# Side-chain recognition between an antibody Fv and Dace_0903

The target is the bacterial UPF0102 protein Dace_0903: MTQQRLTLGRWGEQQAADYLRRRLYRIVTCNYRCHYGEIDLIVRRGKTLAFVEVKTRKSRCYGTPQEAVTPRKQQQIIATAQHYLTTQQPSTQTVRFDVIAINVDGDKTQINHIVDAFELH

The starting Fv, with each chain numbered sequentially, is: VH: EVQLVQSGAEVKKPGESLKISCRGSGYSSTLVLLGWVRQMPGKGLEWMGIIFLFDSATRYSPSFQGQVTISADKSINTAYLQWSSLKASDTAMYYCARVVLNIKLAYIRSDYWGQGTLVTVSS VL: DIQMTQSPSSLSASVGDRVTITCRASQSIGNGVNWYQQKPGKTPKLLIYAANKLQSGVPSRFSGSGSGTDFTLTISSLQPEDFATYYCQQGLISSAWSFGQGTKVEIK

Predicted structure:
């Protein structure tokens, strides 16, 4: 019995989580939300805590769109991460913001993990 | 520019309730984190807890969990510290402070402080 | 919890003296130390953050150093307005943000 079709976004988040697990990340939280916004995945490997934005799209043409996260979305992610860190008090030595871009082209799925994708300003 | 103005000094008896306030102004962002610090007479500074002003999310120091209540009214940019039943040992100066987080380095600092509220609890 | 131990608990000095106050963390906190000044009857004031960064408006005679567990606040030439109590604070987000017990700097 195949699972009922997930939304493209939910499916993409599952693909990103699996990708990260294969690279020895532990998933700490999915879809963390507070008043300031939401974060798709919060993951840990060693002393690093990473806040991950997942972008998924389908394409009929070769080539990928801009993988950058808008300044507004970056501000929302940063504010949400600040809320998480101060309220959940995770043990960590470094914090990182990543993007996982997933492009689906027919039967092919390409995953691009952009480590440290944007800086705090 | 940033200012934290606290409510006035209080003289109370043991067993009475009390709610003191800290009103902020001059912020350039809705992301406001305020904290409370106790200083007992002749003693040092003790961190009590923090609140995100806009959504009232709180975090208490373990020593103060269950001893006080921290709350906020975002419509007037005000945080509160509250006791349901005061003790003589609650006699202290209470400061509020703005907490700034360096998220990348995971460090905090308190860059602006209120003037303090002296609470005296005596029979 | 991370304990912050200041040394000395008090000292006497003259105007113009170089003053050094130390702070030791019970475990490594990287650069996560802040220094505050509190004059008698006054509110605390941030002097140094991230171990060695000078807060805006603070005179350059104040400096901070150290990393890991051992930190130092230095006043290169003590002025009359510097007679106060100084507190270190560990600011690591994952801990309770404890203060040291304070160092009182008194006129000799």
């Amino acid at each position: 019995m195949t699972q009922q079709r997930l939304t493209l976004g939910r499916w993409g988040e599952q693909q990103a989580a699996d990708y990260l697990r294969r690279r020895l990340y532990r998933i700490v939280t999915c879809n963390y939300r507070c008043h300031y916004g939401e974060i798709d995945l919060i993951v840990r490997r060693g002393k690093t805590l990473a806040f991950v934005e997942v972008k998924t799209r389908k394409s009929r043409c070769y080539g990928t769109p801009q993988e950058a996260v808008t300044p507004r979305k970056q501000q929302q992610i940063i504010a949400t991460a600040q809320h998480y860190l101060t309220t959940q008090q995770p043990s960590t030595q470094t914090v990182r913001f990543d993007v996982i871009a997933i492009n689906v082209d027919g039967d092919k799925t390409q995953i691009n993990h952009i480590v440290d994708a944007f800086e705090l300003h | 520019e940033v200012q934290l103005v606290q409510s006035g000094a209080e003289v109370k008896k043991p067993g009475e309730s009390l709610k003191i306030s800290c009103r902020g102004s001059g912020y350039s962002s809705t992301l406001v984190l305020l904290g409370w610090v106790r200083q007992m007479p002749g003693k040092g500074l003790e961190w009590m807890g923090i609140i995100f002003l806009f959504d009232s999310a709180t975090r208490y120091s373990p020593s103060f969990q269950g001893q006080v209540t921290i709350s906020a009214d975002k419509s007037i940019n005000t945080a509160y510290l509250q006791w349901s039943s005061l003790k003589a040992s609650d006699t202290a100066m209470y400061y509020c402070a703005r907490v700034v987080l360096n998220i990348k380095l995971a460090y905090i600092r308190s860059d602006y402080w209120g003037q303090g509220t002296l609470v005296t609890v005596s029979s | 919890d991370i304990q912050m131990t200041q040394s000395p608990s008090s000292l006497s000095a003259s105007v113009g003296d170089r003053v050094t106050i130390t702070c030791r963390a019970s475990q490594s906190i990287g650069n996560g130390v802040n220094w505050y000044q509190q004059k008698p009857g006054k509110t605390p004031k941030l002097l140094i953050y991230a171990a060695n960064k000078l807060q805006s408006g603070v005179p350059s005679r104040f400096s901070g150093s150290g990393s890991g567990t051992d930190f130092t606040l230095t006043i290169s030439s003590l002025q009359p307005e510097d007679f106060a109590t100084y507190y270190c604070q560990q600011g690591l987000i994952s801990s309770a943000w404890s203060f040291g017990q304070g160092t009182k700097v008194e006129i000799k």

All structures and binding changes described here come from computation, not from experiment.

## Variant 1

Heavy-chain I50Y and L101M are combined with light-chain S95Y. L101 rests against target Q82, while I50 and S95 only graze target T86 and Q89, respectively.

Predicted binding is reduced, and the starting design remains the parent sequence. No reliable pose emerges to show which substitution is responsible.

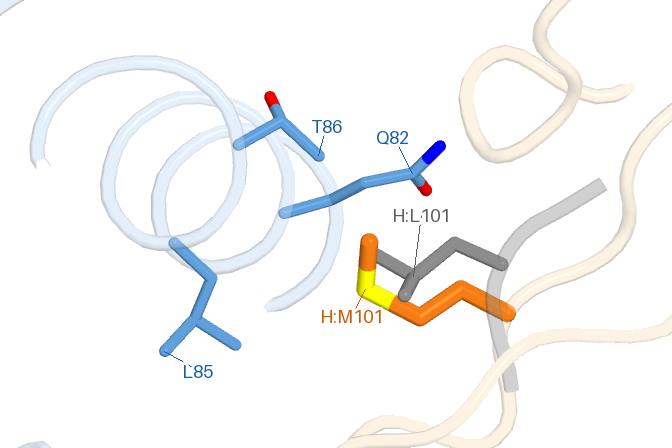
Heavy-chain L101M beside target Q82, L85 and T86, with the old side chain gray, the new one orange and target residues blue. Only one of the repeated predictions is pictured each time, with dashes for its possible hydrogen bonds; some don't hold up in repeat predictions, and the text doesn't count them.

## Variant 2

Heavy-chain F52P replaces a ring that contacts target Y36, H83, T86 and T87.

The calculation disfavors it and cannot place the Fv with confidence. Proline probably gives up a broad packing surface and may also distort CDR-H2.

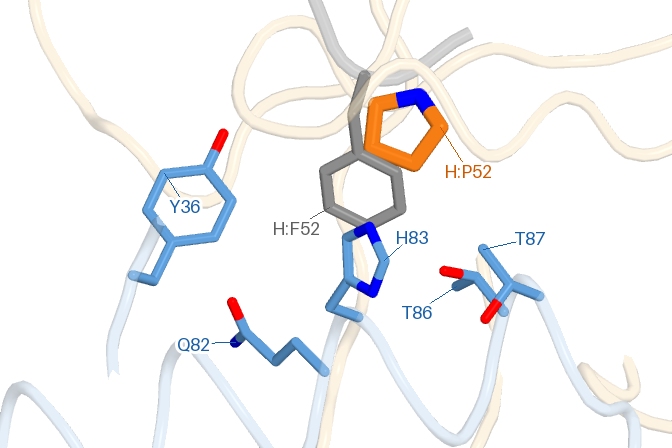
Heavy-chain F52P, overlaid on the parent pose, with target Y36, H83, T86 and T87.

## Variant 3

Heavy-chain A106L enlarges a CDR-H3 residue that has no consistent target contact.

Predicted binding is greatly improved, and this becomes the parent sequence. The leucine lies against target T92, Q93, T94 and V95, where a loop runs into a strand, and probably buries surface that alanine cannot reach. Elsewhere, the light-chain I93 backbone gains a hydrogen bond to target Q89, while heavy-chain F54 eases away from target Y36.

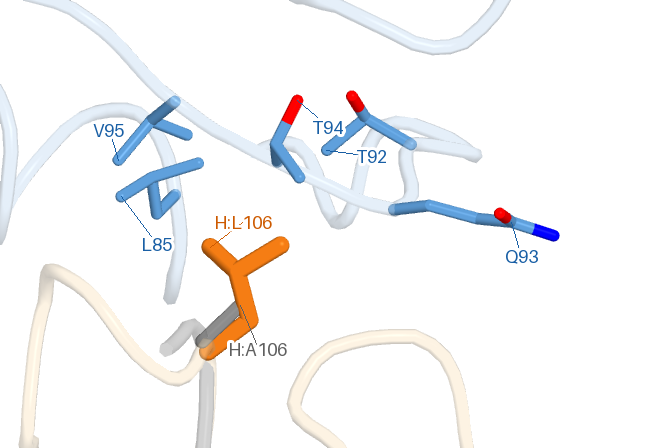
Heavy-chain A106L with target L85 and T92 through V95.

## Variant 4

The heavy chain receives V32E, R59S and I103Y. V32 brushes target Y36, R59 hydrogen-bonds to target Q89 and the T86 backbone, and I103 sits among target A81, Q82, L85 and F97.

The predicted effect is strongly negative, with no dependable pose. Serine may be too short for arginine's bonds, and tyrosine too bulky for a largely nonpolar patch.

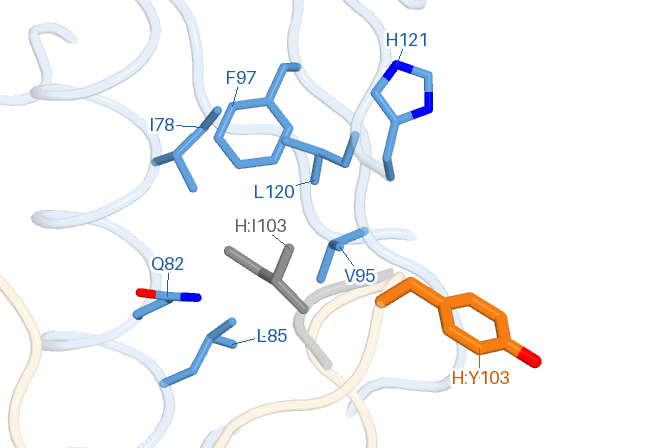
Heavy-chain I103Y, overlaid on the parent pose, with target I78, Q82, L85 and F97.

## Variant 5

Heavy-chain L31V, F54A and V100S accompany light-chain L92Y. L31 contacts target Y36 and A79, F54 skims target H35 and Y36, and the other two have no persistent partner.

The set is predicted to boost binding, and all four substitutions enter the parent sequence. Heavy-chain V31 keeps leucine's contacts, A54 settles against target H35 and Y36, and S100 stays uninvolved. Light-chain Y92 and S94 hydrogen-bond to the target backbone at T92 and P90, respectively, although backbone bonds from heavy-chain T30 and light-chain I93 disappear. Tyrosine's reach and alanine's closer fit may both contribute.

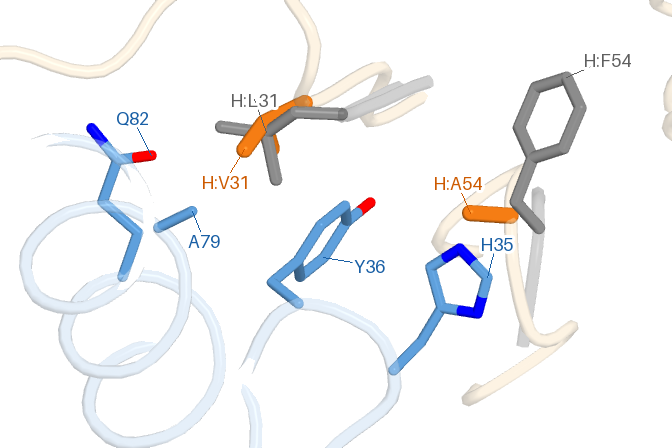
Heavy-chain L31V and F54A with target H35, Y36, A79 and Q82.

## Variant 6

Heavy-chain A54Y and D55N join light-chain S95Y and W97R. A54 and D55 adjoin target H35, D55 hydrogen-bonds to target H83, the S95 backbone bonds to target Q89, and W97 touches target T86.

Predicted binding is sharply reduced. The pose is uncertain, so crowding near target H35 and an unsatisfied charge near T86 are only possible explanations.

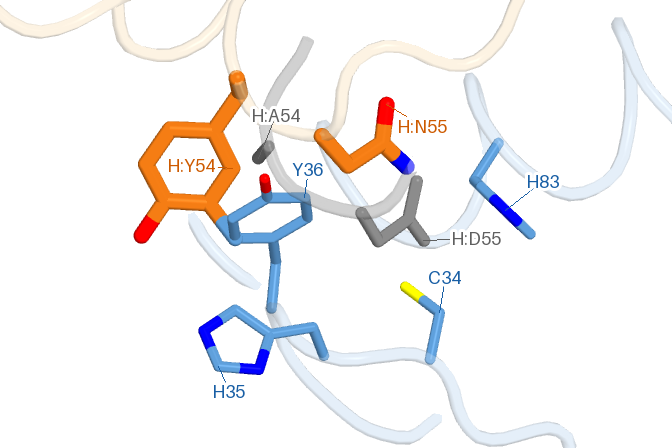
Heavy-chain D55N and A54Y with target C34, H35, Y36 and H83.

## Variant 7

Heavy-chain A54L, I103W and L106N alter contacts with the target's H35 loop, L85 patch and Q93–V95 stretch, respectively. Light-chain S94I replaces a serine bonded to the target backbone at L85 and P90.

The calculation strongly disfavors this variant and gives no trustworthy pose. Losing serine's hydroxyl and leucine's nonpolar surface could both be costly.

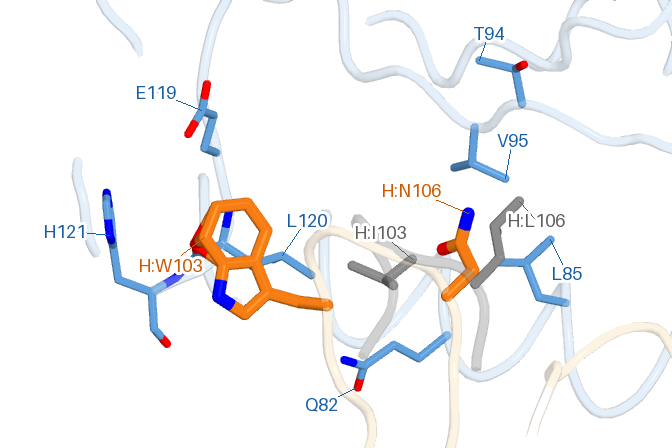
Heavy-chain I103W and L106N with target Q82, L85, T94 and V95.

## Variant 8

Light-chain N52D puts a negative charge at a CDR-L2 position with no regular target contact.

Predicted binding is essentially unchanged, and the parent sequence is kept. Aspartate finds no partner either, which probably explains the indifference.

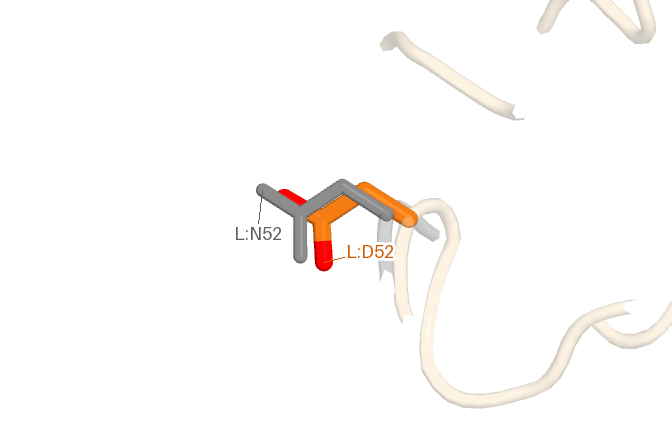
Light-chain N52D, with no target residue near enough to draw.

## Variant 9

Heavy-chain T30S removes a methyl group from a residue in marginal contact with target Y36.

The predicted effect is about neutral, and the substitution is not retained. Serine makes the same glancing contact, suggesting that the methyl contributes little.

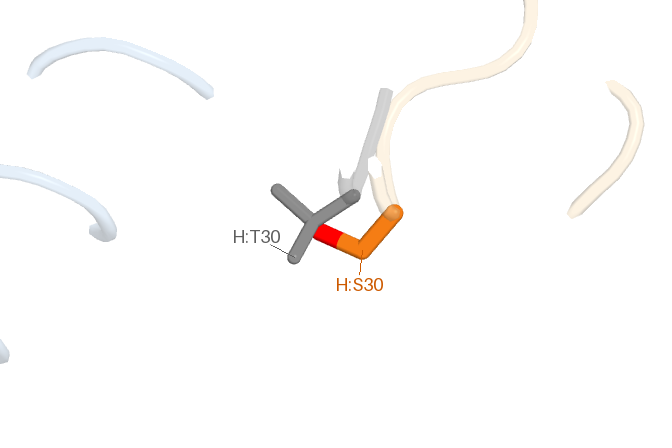
Heavy-chain T30S, with no target residue within drawing range.

## Variant 10

Heavy-chain L33P changes a CDR-H1 residue that just reaches target T86.

It is predicted to diminish binding. Proline loses that contact and heavy-chain L106 leaves target Q93, although heavy-chain T30 regains its backbone bond to target Y36. These scattered shifts suggest altered loop shape or seating.

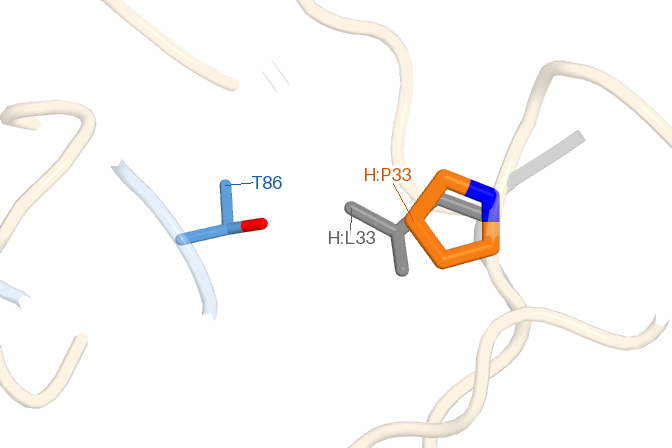
Heavy-chain L33P with target T86.

## Variant 11

The heavy chain takes V31L, A54V, A57T and R59Y. V31 and A54 flank target Y36, A57 touches target H83, and R59 bonds to the target T86 backbone.

Predicted binding is greatly reduced. L31 and V54 preserve their contacts, and T57 even adds a hydrogen bond to target H83. Y59 lies against target Q89 but lacks the backbone bond. That loss may matter, though the contacts hardly explain so large a decline.

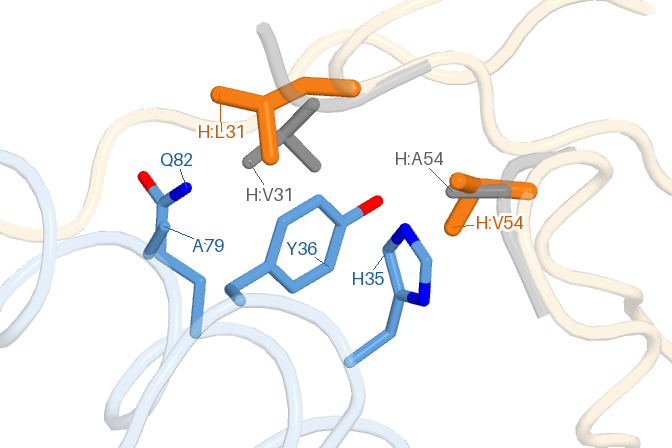
Heavy-chain V31L and A54V with target H35, Y36, A79 and Q82.

## Variant 12

Heavy-chain I50N, A54Y and I103W come with light-chain S94W. I50 grazes target T86, A54 meets target H35 and Y36, I103 occupies the target's L85 patch, and S94 bonds to the target backbone.

The predicted effect is strongly negative, and the binding geometry is unresolved. The large aromatic side chains plausibly overfill sites that smaller residues already fit.

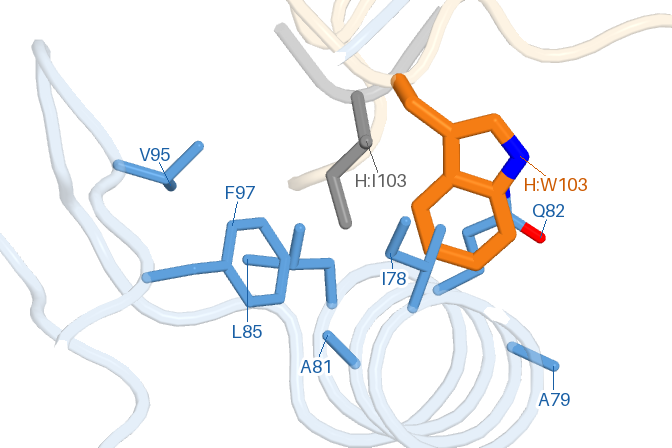
Heavy-chain I103W, overlaid on the parent pose, with target I78, A81, Q82, L85 and F97.

## Variant 13

Heavy-chain V31I and R59Q are paired with light-chain Y92N and I93L. V31 touches target Y36 and A79, and I93 touches target L85 and T86. R59 and Y92 bond to the target backbone at T86 and T92, respectively.

This combination is disfavored by the calculation. I31 additionally reaches target Q82 and Q59 bonds to target Q89, but both backbone bonds vanish, as does that from light-chain S94 to target P90. L93 also loses target T86. The shorter amides probably cannot span the distances that arginine and tyrosine cover.

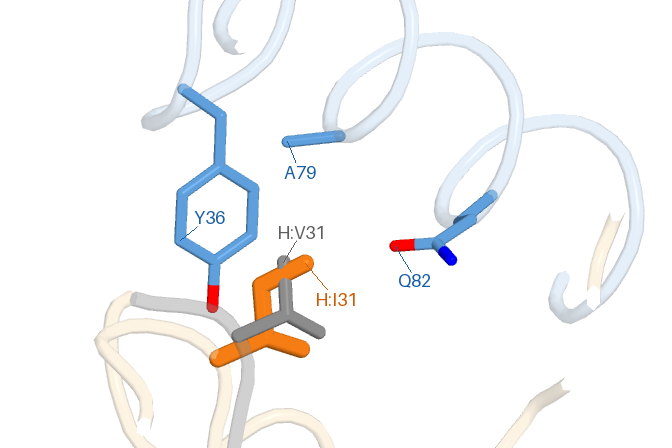
Heavy-chain V31I with target Y36, A79 and Q82.

## Variant 14

The light chain receives G30Y, N31L and I93V. Of these positions, only I93 consistently contacts the target, at L85 and T86.

Predicted binding is improved, and all three substitutions join the parent sequence. V93 keeps both contacts and adds a backbone hydrogen bond to target Q89, Y30 brushes target Q93, and L31 remains free. Heavy-chain L101 and L106 now reach target L85, while I103 loses target A81. The smaller valine may let the loops seat more closely, but its share is not isolated.

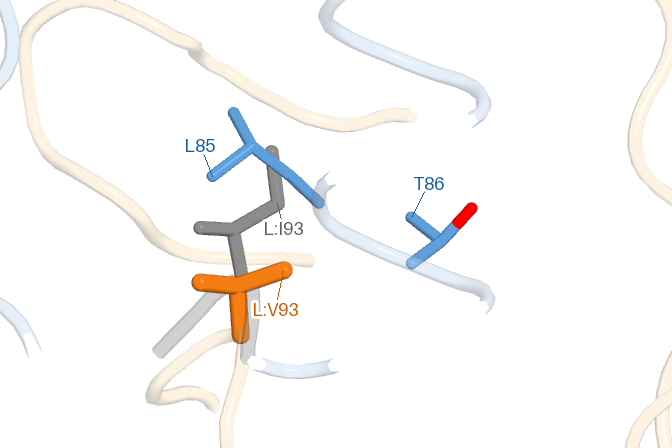
Light-chain I93V with target L85 and T86.

## Variant 15

Heavy-chain A54Q and D55H accompany light-chain V93S. A54 and D55 lie against target H35, D55 bonds to target H83, and V93 covers target L85 and T86.

The set is predicted to diminish binding severely, and no credible pose results. Histidine may be a poorer partner than aspartate for the target's histidines, and serine offers little nonpolar surface.

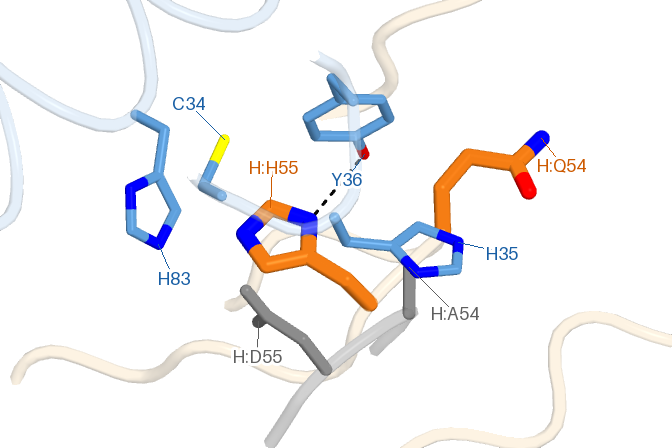
Heavy-chain D55H and A54Q with target C34, H35, Y36 and H83.

## Variant 16

Heavy-chain A54G is combined with light-chain L31K and S95A. A54 contacts target H35 and Y36, L31 has no stable partner, and the S95 backbone bonds to target Q89.

The calculation strongly disfavors the variant. G54 scarcely reaches the target, K31 remains unengaged, and light-chain positions 93 to 95 lose their hydrogen bonds to target Q89. Loosening of both CDR-H2 and CDR-L3 is a plausible cause.

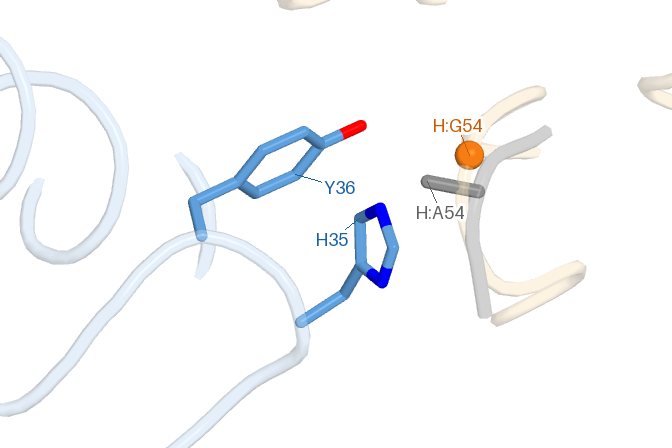
Heavy-chain A54G with target H35 and Y36.

## What the target asks of a binder

Variant 14 is the best design, with predicted binding greatly improved over the start. It carries heavy-chain L31V, F54A, V100S and A106L, and light-chain G30Y, N31L, L92Y and I93V.

Its sequence is: VH: EVQLVQSGAEVKKPGESLKISCRGSGYSSTVVLLGWVRQMPGKGLEWMGIIFLADSATRYSPSFQGQVTISADKSINTAYLQWSSLKASDTAMYYCARVSLNIKLLYIRSDYWGQGTLVTVSS VL: DIQMTQSPSSLSASVGDRVTITCRASQSIYLGVNWYQQKPGKTPKLLIYAANKLQSGVPSRFSGSGSGTDFTLTISSLQPEDFATYYCQQGYVSSAWSFGQGTKVEIK

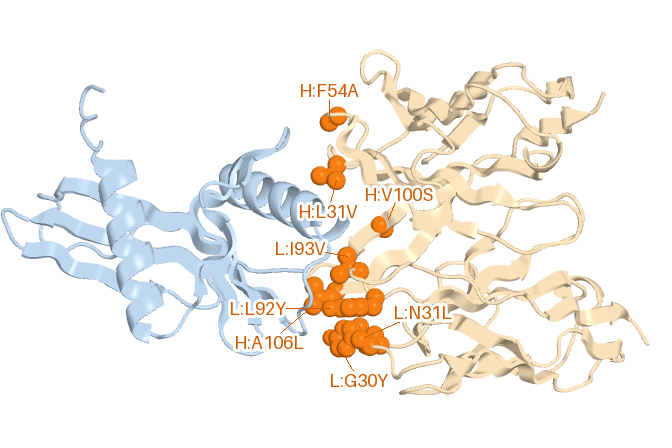
The final complex, with the target pale blue, the binder pale orange and side chains that differ from the start as orange spheres.

The predictions favor aliphatic side chains around target L85, supplied by heavy-chain L101, I103 and L106 and light-chain V93. The evidence is clearest for L106, which extends onto target T92–V95. Around target H35, Y36 and H83, they favor the heavy-chain F52 ring, supported by compact V31 and A54 and hydrogen-bonding D55. They also favor polar groups that reach the target backbone: heavy-chain R59 at T86, light-chain S94 at Q89 and P90, and light-chain Y92 at T92.

Proline at heavy-chain 33 or 52 is disfavored. So is every variant that puts an aromatic residue at heavy-chain 103 or replaces heavy-chain A54, D55 or R59 or light-chain S94 or S95, although those substitutions occur only in combinations and their individual costs remain uncertain.